Reshaping a minibinder against VapC

The target is VapC, a tRNA(fMet)-specific endonuclease from an unclassified member of Candidatus Bathyarchaeota. The site is mainly an arginine-rich helix and the loop that follows it.

Target sequence: MRIALDTNVIVSHLKDDEFAEGTRSFLKWAKATKQSLLISEIVYSELYAGIELSADPRLEERRVQRFLAVNRIEVRLHGSLDVAKRSGRIYANYLTEVGAARERILPDFLVGAHAEIYGEVLATWNPKDFVKYLKVPVLTPTQITQRYSFKSEEP

Starting 76-residue minibinder: DEEVLDKLFDNYKFKSSYEKYRVEQTMYRAIHDIKEEYGDISEKIMEDLLLKRFKKKFSKELINYFVYIFFKDGYN

Predicted starting complex, target first:
Amino acid sequence: MRIALDTNVIVSHLKDDEFAEGTRSFLKWAKATKQSLLISEIVYSELYAGIELSADPRLEERRVQRFLAVNRIEVRLHGSLDVAKRSGRIYANYLTEVGAARERILPDFLVGAHAEIYGEVLATWNPKDFVKYLKVPVLTPTQITQRYSFKSEEP
Amino acid sequence: DEEVLDKLFDNYKFKSSYEKYRVEQTMYRAIHDIKEEYGDISEKIMEDLLLKRFKKKFSKELINYFVYIFFKDGYN
């Protein structure tokens, strides 16, 4: 299946945070089962913000690029106005619901819209930010691995 | 040295930034796959294997760049 990744999935590995083990297990499963992993240009931009803020941006850039290559994560370009148009519609639904209490910004909705158009599921460690607004499932990497694993099907 | 090799790569004439990205992904993946197949090998052996795989697609200079930075950055 085509699995779009939120930035926090990649960052969890890079920072080796509390989600890193779950992310690494998911990436191993995705490679072994030949899943198609993809990210939006927005996620790529957020990775570059982290690169430029790092202690050694050139080394960090190469580390990030190697990570994407080794884990077969494609940068899937937006390619048309469809992502922009859809993201605006999702954002309007969010603003109508939350009004003045809004805490989400448009880049998250661009990531979501891209996942709807190019993916079949969005992987994120924070599904609450997306699940109400997207037409595709929004799941943690652990939930995806558990739901779609075929290793326990051996008769 | 690293600054010279980075300048060489930065000045390399790719058709687009997307082509540059795709070449990077191709090279990093190939180096990783070779390391998985052959284990820990010398920089020279890695260069030779990549030249055999890619001699019609990429210049020797480009292959040497990716091998050098991969070993310098964290092939170990």

Every binding verdict comes from a predicted interface, so structures and outcomes alike are computed, not measured.

At the start, the binder's second helix lays Tyr18, Tyr21, Gln25, Tyr28 and His32 along the site. Binder aspartates pair with target Arg58, Arg62 and Arg72. Each round makes replacements in the incumbent, the best design so far, and these carry forward only if they improve on it.

Round 1 brings Y28L and F70Y, and predicted binding improves. In helix 2, Leu28 keeps the tyrosine's contact with target Gln65 but trades Arg66 for Ala69. In helix 4, Tyr70 grazes target Arg66, where phenylalanine had no lasting contact. Either could be responsible, and both enter the incumbent.

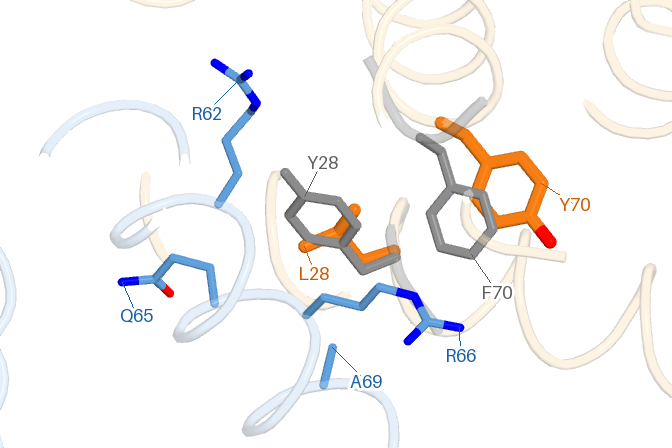
Y28L and F70Y near target Gln65, Arg66 and Ala69, with old side chains gray, new ones orange and target residues blue. In every panel, a dashed line is a polar contact in that particular model; the text follows the consensus of the predictions, so the two can differ.

Round 2 tries Y18H with E24D, and the computed verdict is a badly impaired binder. No reliable placement emerges. Binder Tyr18 rested on target Leu77 and binder Glu24 on target Gln65, so the shorter side chains may fail to reach.

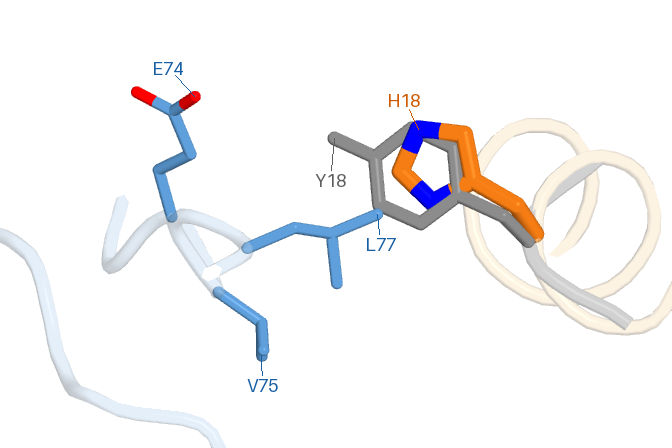
Y18H near target Glu74, Val75 and Leu77.

If Y21F and R29N are introduced, as in round 3, the target is predicted to find a far looser partner, whose position is uncertain. Phenylalanine lacks the hydroxyl with which binder Tyr21 bonded to the backbone of target Val75. Binder Arg29 lay against target Arg72 despite their like charges, and either loss could matter.

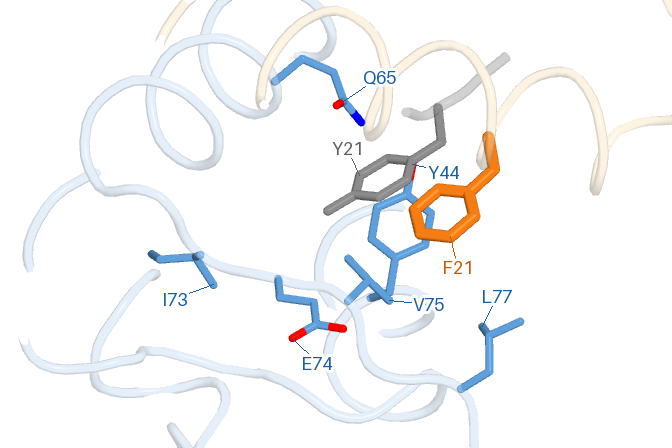
Y21F near target Tyr44, Val75 and Leu77.

Round 4 evaluates D6E with E36Y, and the modelled binder is looser than the incumbent. Binder position 6, in helix 1, keeps its backbone hydrogen bond to target Arg58. The likelier cost is at target Lys31, which loses both its salt bridge to binder Glu36 and its hydrogen bond to binder His32.

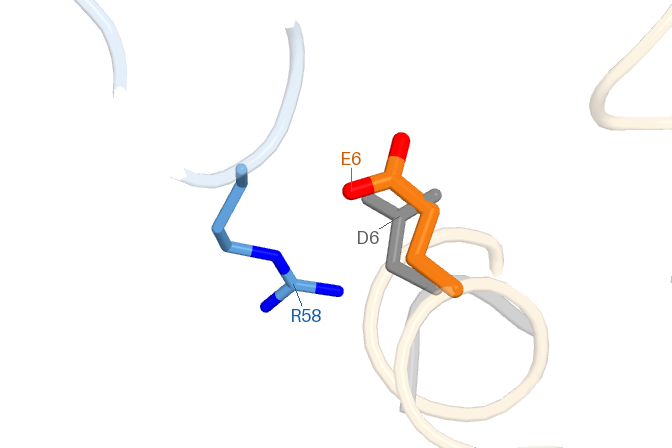
D6E beside target Arg58.

In round 5, E36R and I69T are expected to leave the design much less able to bind. It finds no convincing pose. Arginine puts a positive charge where glutamate paired with target Lys31, while threonine offers less nonpolar surface than binder Ile69 presented to target Arg62.

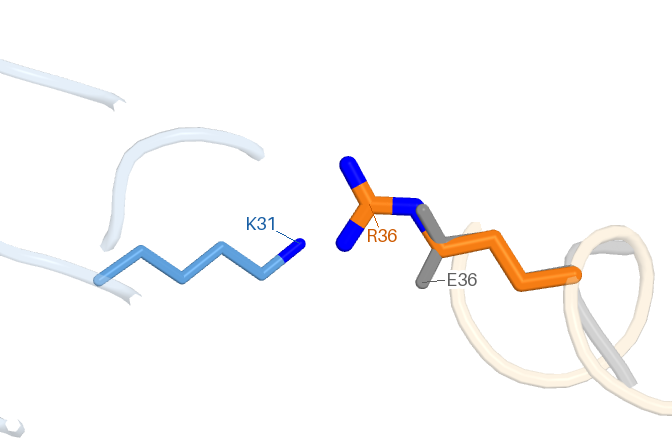
E36R near target Lys31, with the variant laid onto the earlier design's pose.

Should the binder carry round 6's E24Y and L28F, its predicted affinity rises. Both rings lie against target Gln65, and Phe28 reaches target Arg66 in place of Ala69. Broad aromatic faces plausibly suit these long side chains. Nearby, binder Gln25 moves its hydrogen bonding to the backbone of target Ile73, and binder Arg29 pairs with target Glu74. Both replacements are kept.

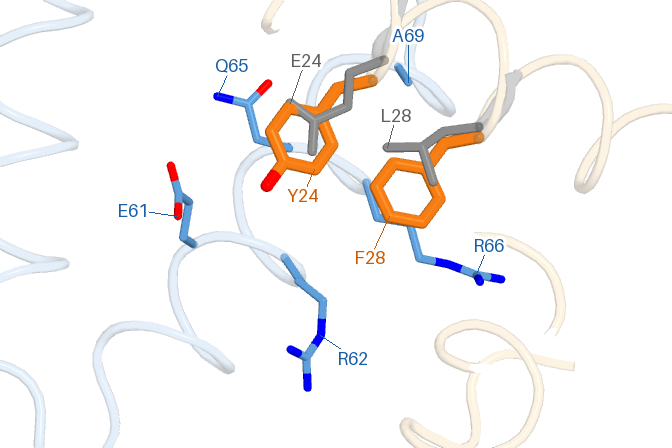
L28F and E24Y near target Glu61, Gln65, Arg66 and Ala69.

Round 7 brings F28Y and Y65E, and predicted binding weakens sharply. Tyr28 still meets target Gln65 and Arg66, while binder position 65 loses its faint touch on target Arg62. Binder Tyr21 also leaves target Tyr44, and binder Arg29 parts from target Glu74. The contacts at the replaced positions hardly explain so large a fall.

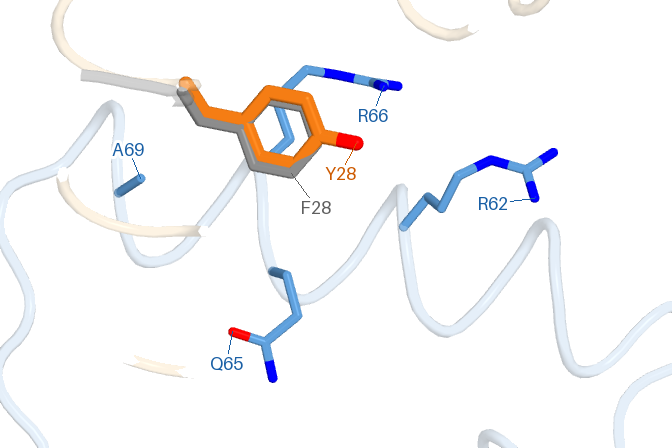
F28Y near target Gln65, Arg66 and Ala69.

For F28L with E36R, in round 8, the computed verdict is a severely impaired binder, with no dependable placement. Leucine was tolerated at position 28 earlier, so suspicion falls more on the charge reversal facing target Lys31, though removing the ring from target Gln65 and Arg66 may contribute.

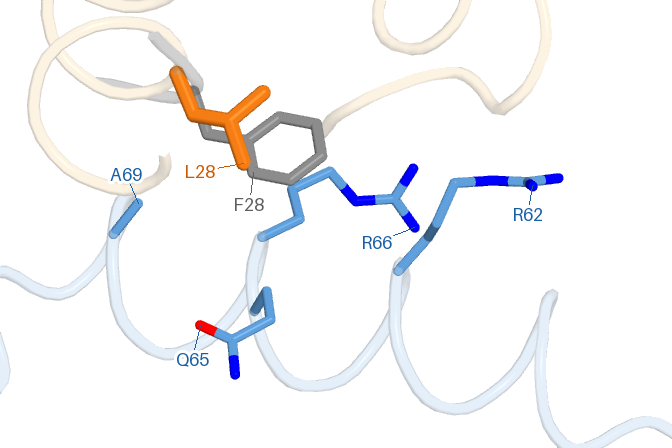
F28L near target Gln65, Arg66 and Ala69.

With R22E and D33K in round 9, the target is predicted to find a looser partner. Binder position 22 loses a light contact with target Glu74, and position 33 its salt bridge to target Arg72. Each now matches its former partner's charge, which may be why the binder shifts, lifting its Tyr18 off target Leu77.

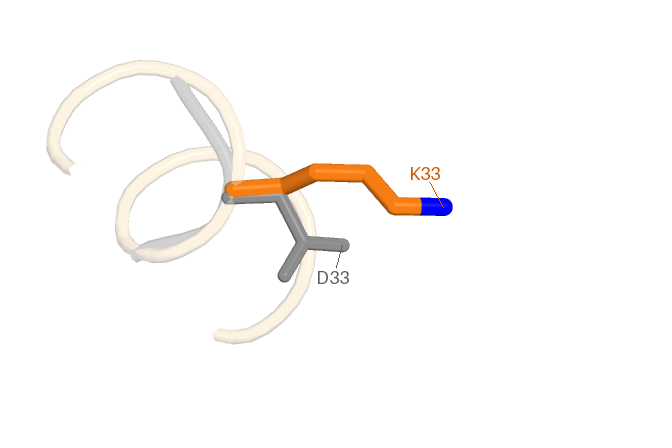
D33K with the old binder laid onto the new pose and no target residue close enough to draw.

Round 10 evaluates Y24T with H32I, and the modelled binder is far looser. Thr24 still touches target Gln65, though it has less surface to offer. Ile32 stays against target Val70 but cannot supply histidine's hydrogen bond to target Lys31. Binder Gln25 and Arg29 also lose the contacts they gained in round 6.

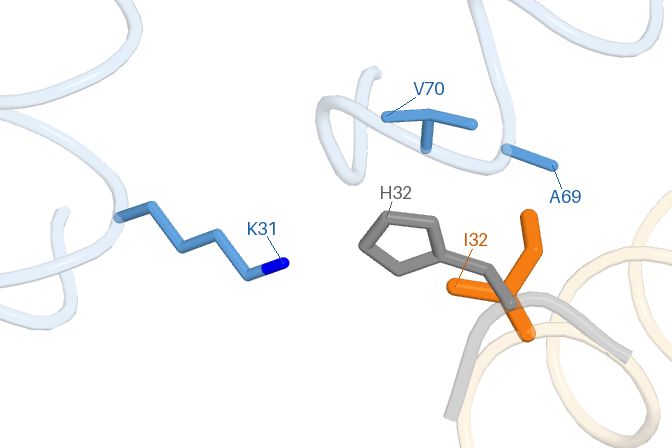
H32I near target Lys31, Ala69 and Val70.

In round 11, F28Q and D73Y are expected to leave the design far less able to bind, and no clear pose appears. The first removes the ring lying on target Gln65 and Arg66. The second removes an aspartate that touched target Leu59 and paired with Arg62. Their effects cannot be separated.

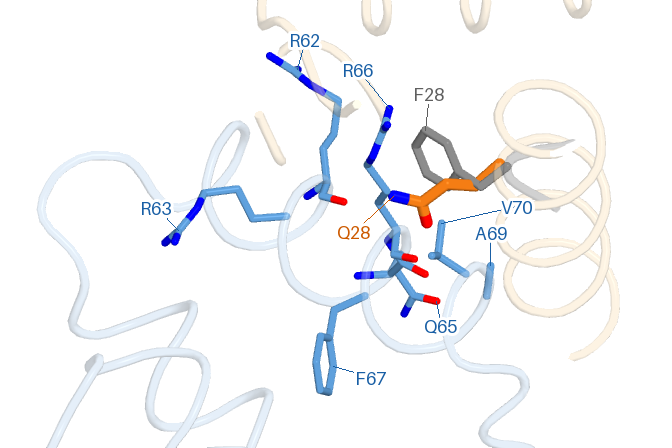
F28Q near target Gln65, Arg66 and Ala69, with the variant laid onto the earlier design's pose.

Should the binder carry round 12's I31E and H32D, its computed affinity rises. Binder Ile31 had no lasting partner, whereas Glu31 forms a salt bridge with target Arg66. Asp32 keeps histidine's contact with target Val70 and pairs with target Lys31 and Arg72, as binder Glu36 releases Lys31. Added negative charge seems to suit this basic patch, and both replacements join the incumbent.

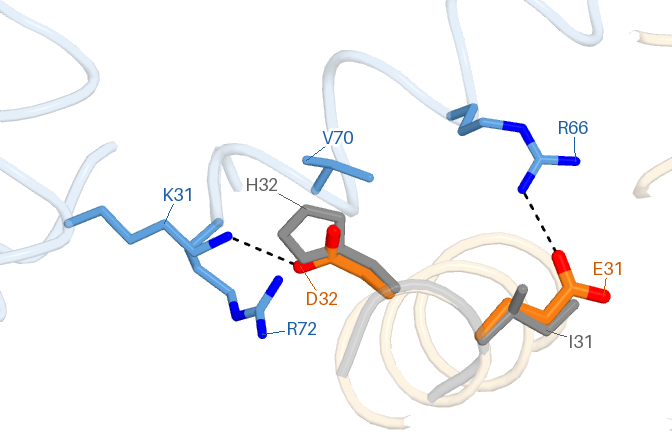
H32D and I31E near target Lys31, Arg66, Val70 and Arg72.

Round 13 brings E31H and I69M, and predicted binding is about unchanged, so the incumbent stays. His31 gives up the bridge to target Arg66, while Met69 lies on target Arg62 as isoleucine did. That bridge may be dispensable, or new packing elsewhere may offset its loss.

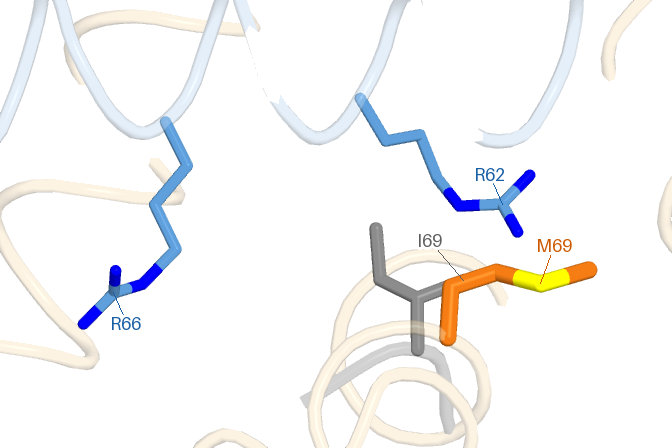
I69M near target Arg62 and Arg66.

For D32N with Y75W, in round 14, the computed verdict is a roughly equivalent binder, which is not kept. Asn32 holds target Val70 without aspartate's salt bridges, but binder Glu36 returns to target Lys31, perhaps compensating. In the binder's terminal loop, tryptophan takes over tyrosine's contact with target Arg66.

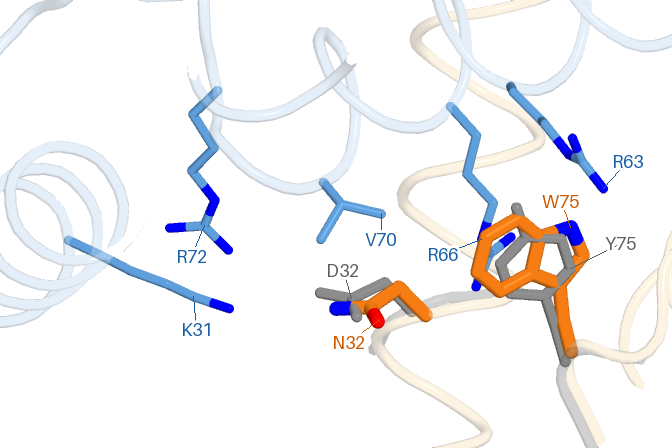
D32N and Y75W near target Lys31, Arg66, Val70 and Arg72.

If Y21F and Y65D are introduced, as in round 15, the target is predicted to find a much looser partner. Phe21 still sits against target Tyr44 and Val75 and adds Glu74, but the backbone hydrogen bond is gone. Asp65 loses tyrosine's slight contact with target Arg62. The missing hydroxyl at 21 is a tempting explanation, yet an acid at 65 also accompanied the fall in round 7.

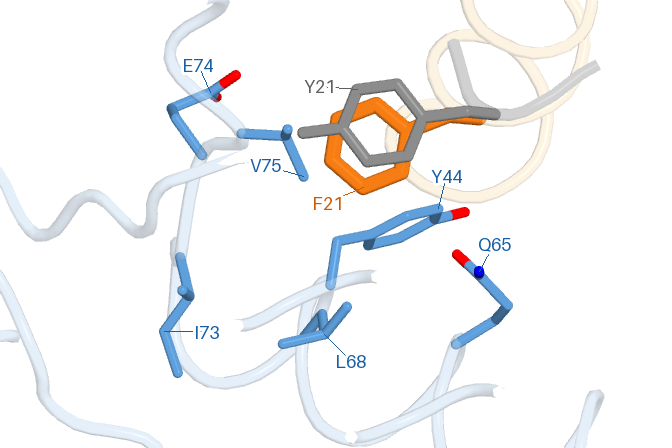
Y21F near target Tyr44, Glu74 and Val75.

Round 16 evaluates Q25E with I69M, and the modelled binder is about as tight as the incumbent, which stays. Glu25 only brushes target Ala69 and drops glutamine's bond to the target Ile73 backbone, while Met69 keeps the contact with target Arg62. A new bridge from binder Asp6 to target Arg58 may help balance this.

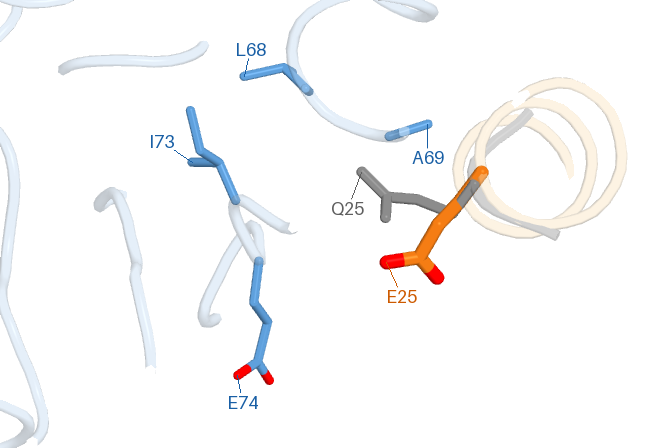
Q25E near target Ala69, Ile73 and Glu74.

In round 17, D6E and R22P are expected to leave the design less able to bind. Binder position 6 leaves target Arg58 to pair with Arg62, and position 22 loses its bridge to target Glu74. That bridge also vanished in rounds 13, 14 and 16 without net cost, so proline's tendency to distort helices may matter more.

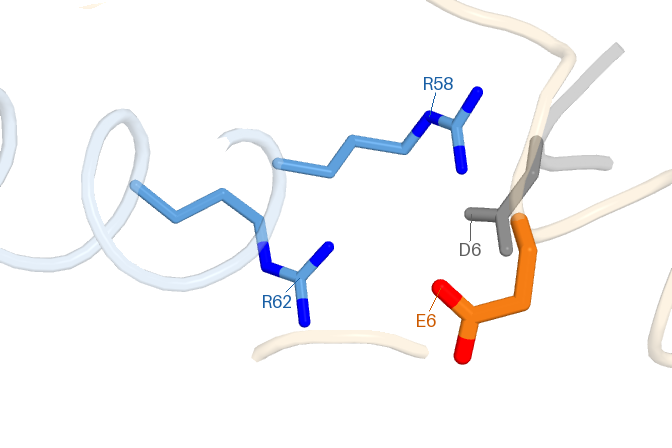
D6E near target Arg58 and Arg62.

Should the binder carry round 18's Y24A and D32M, its predicted affinity falls. Ala24 no longer reaches target Gln65, and Met32 touches target Val70 but cannot pair with Lys31 or Arg72. Since uncharged asparagine was tolerated at 32, the missing ring or the loss of polarity is a likelier cause than charge alone.

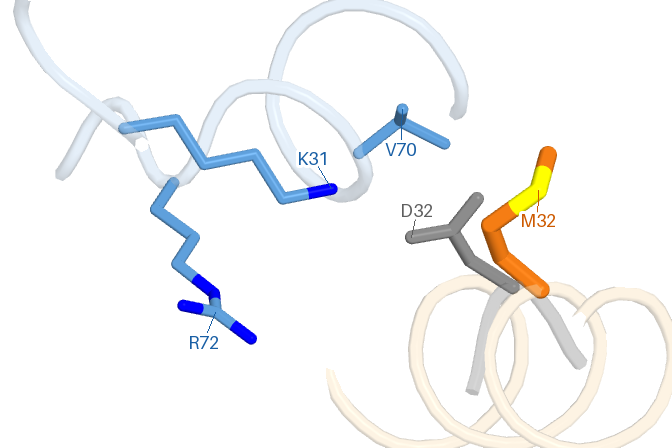
D32M near target Lys31, Val70 and Arg72.

The best design overall is the incumbent from round 12. It differs from the start by E24Y, Y28F, I31E, H32D and F70Y, and is predicted to bind far better, with a confidently modelled interface.

Final sequence: DEEVLDKLFDNYKFKSSYEKYRVYQTMFRAEDDIKEEYGDISEKIMEDLLLKRFKKKFSKELINYFVYIYFKDGYN

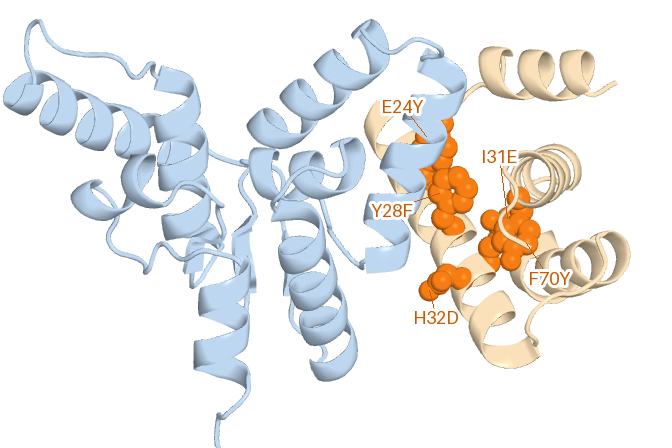
The final complex, with the target pale blue, the binder pale orange and side chains that differ from the start as orange spheres.

The predictions favor a second helix with an aromatic face flanked by acids, although paired replacements leave each residue's share an inference. They favor binder Tyr18 on target Leu77, and binder Tyr21 with its ring on target Tyr44 and its hydroxyl at the Val75 backbone. Binder Tyr24 and Phe28 cover the surface around target Gln65. Acids at binder positions 31 to 33 meet target Arg66, Lys31 and Arg72, while binder Asp10 and Asp73 meet target Arg58 and Arg62. There appears to be some latitude at binder positions 25, 31, 69 and 75, and for another polar residue at 32. The predictions disfavor binders that shrink the rings of helix 2, lose the hydroxyl at 21, or carry a nonpolar residue at 32, a positive charge at 33 or 36, an acid at 65, or a proline within the contact helix.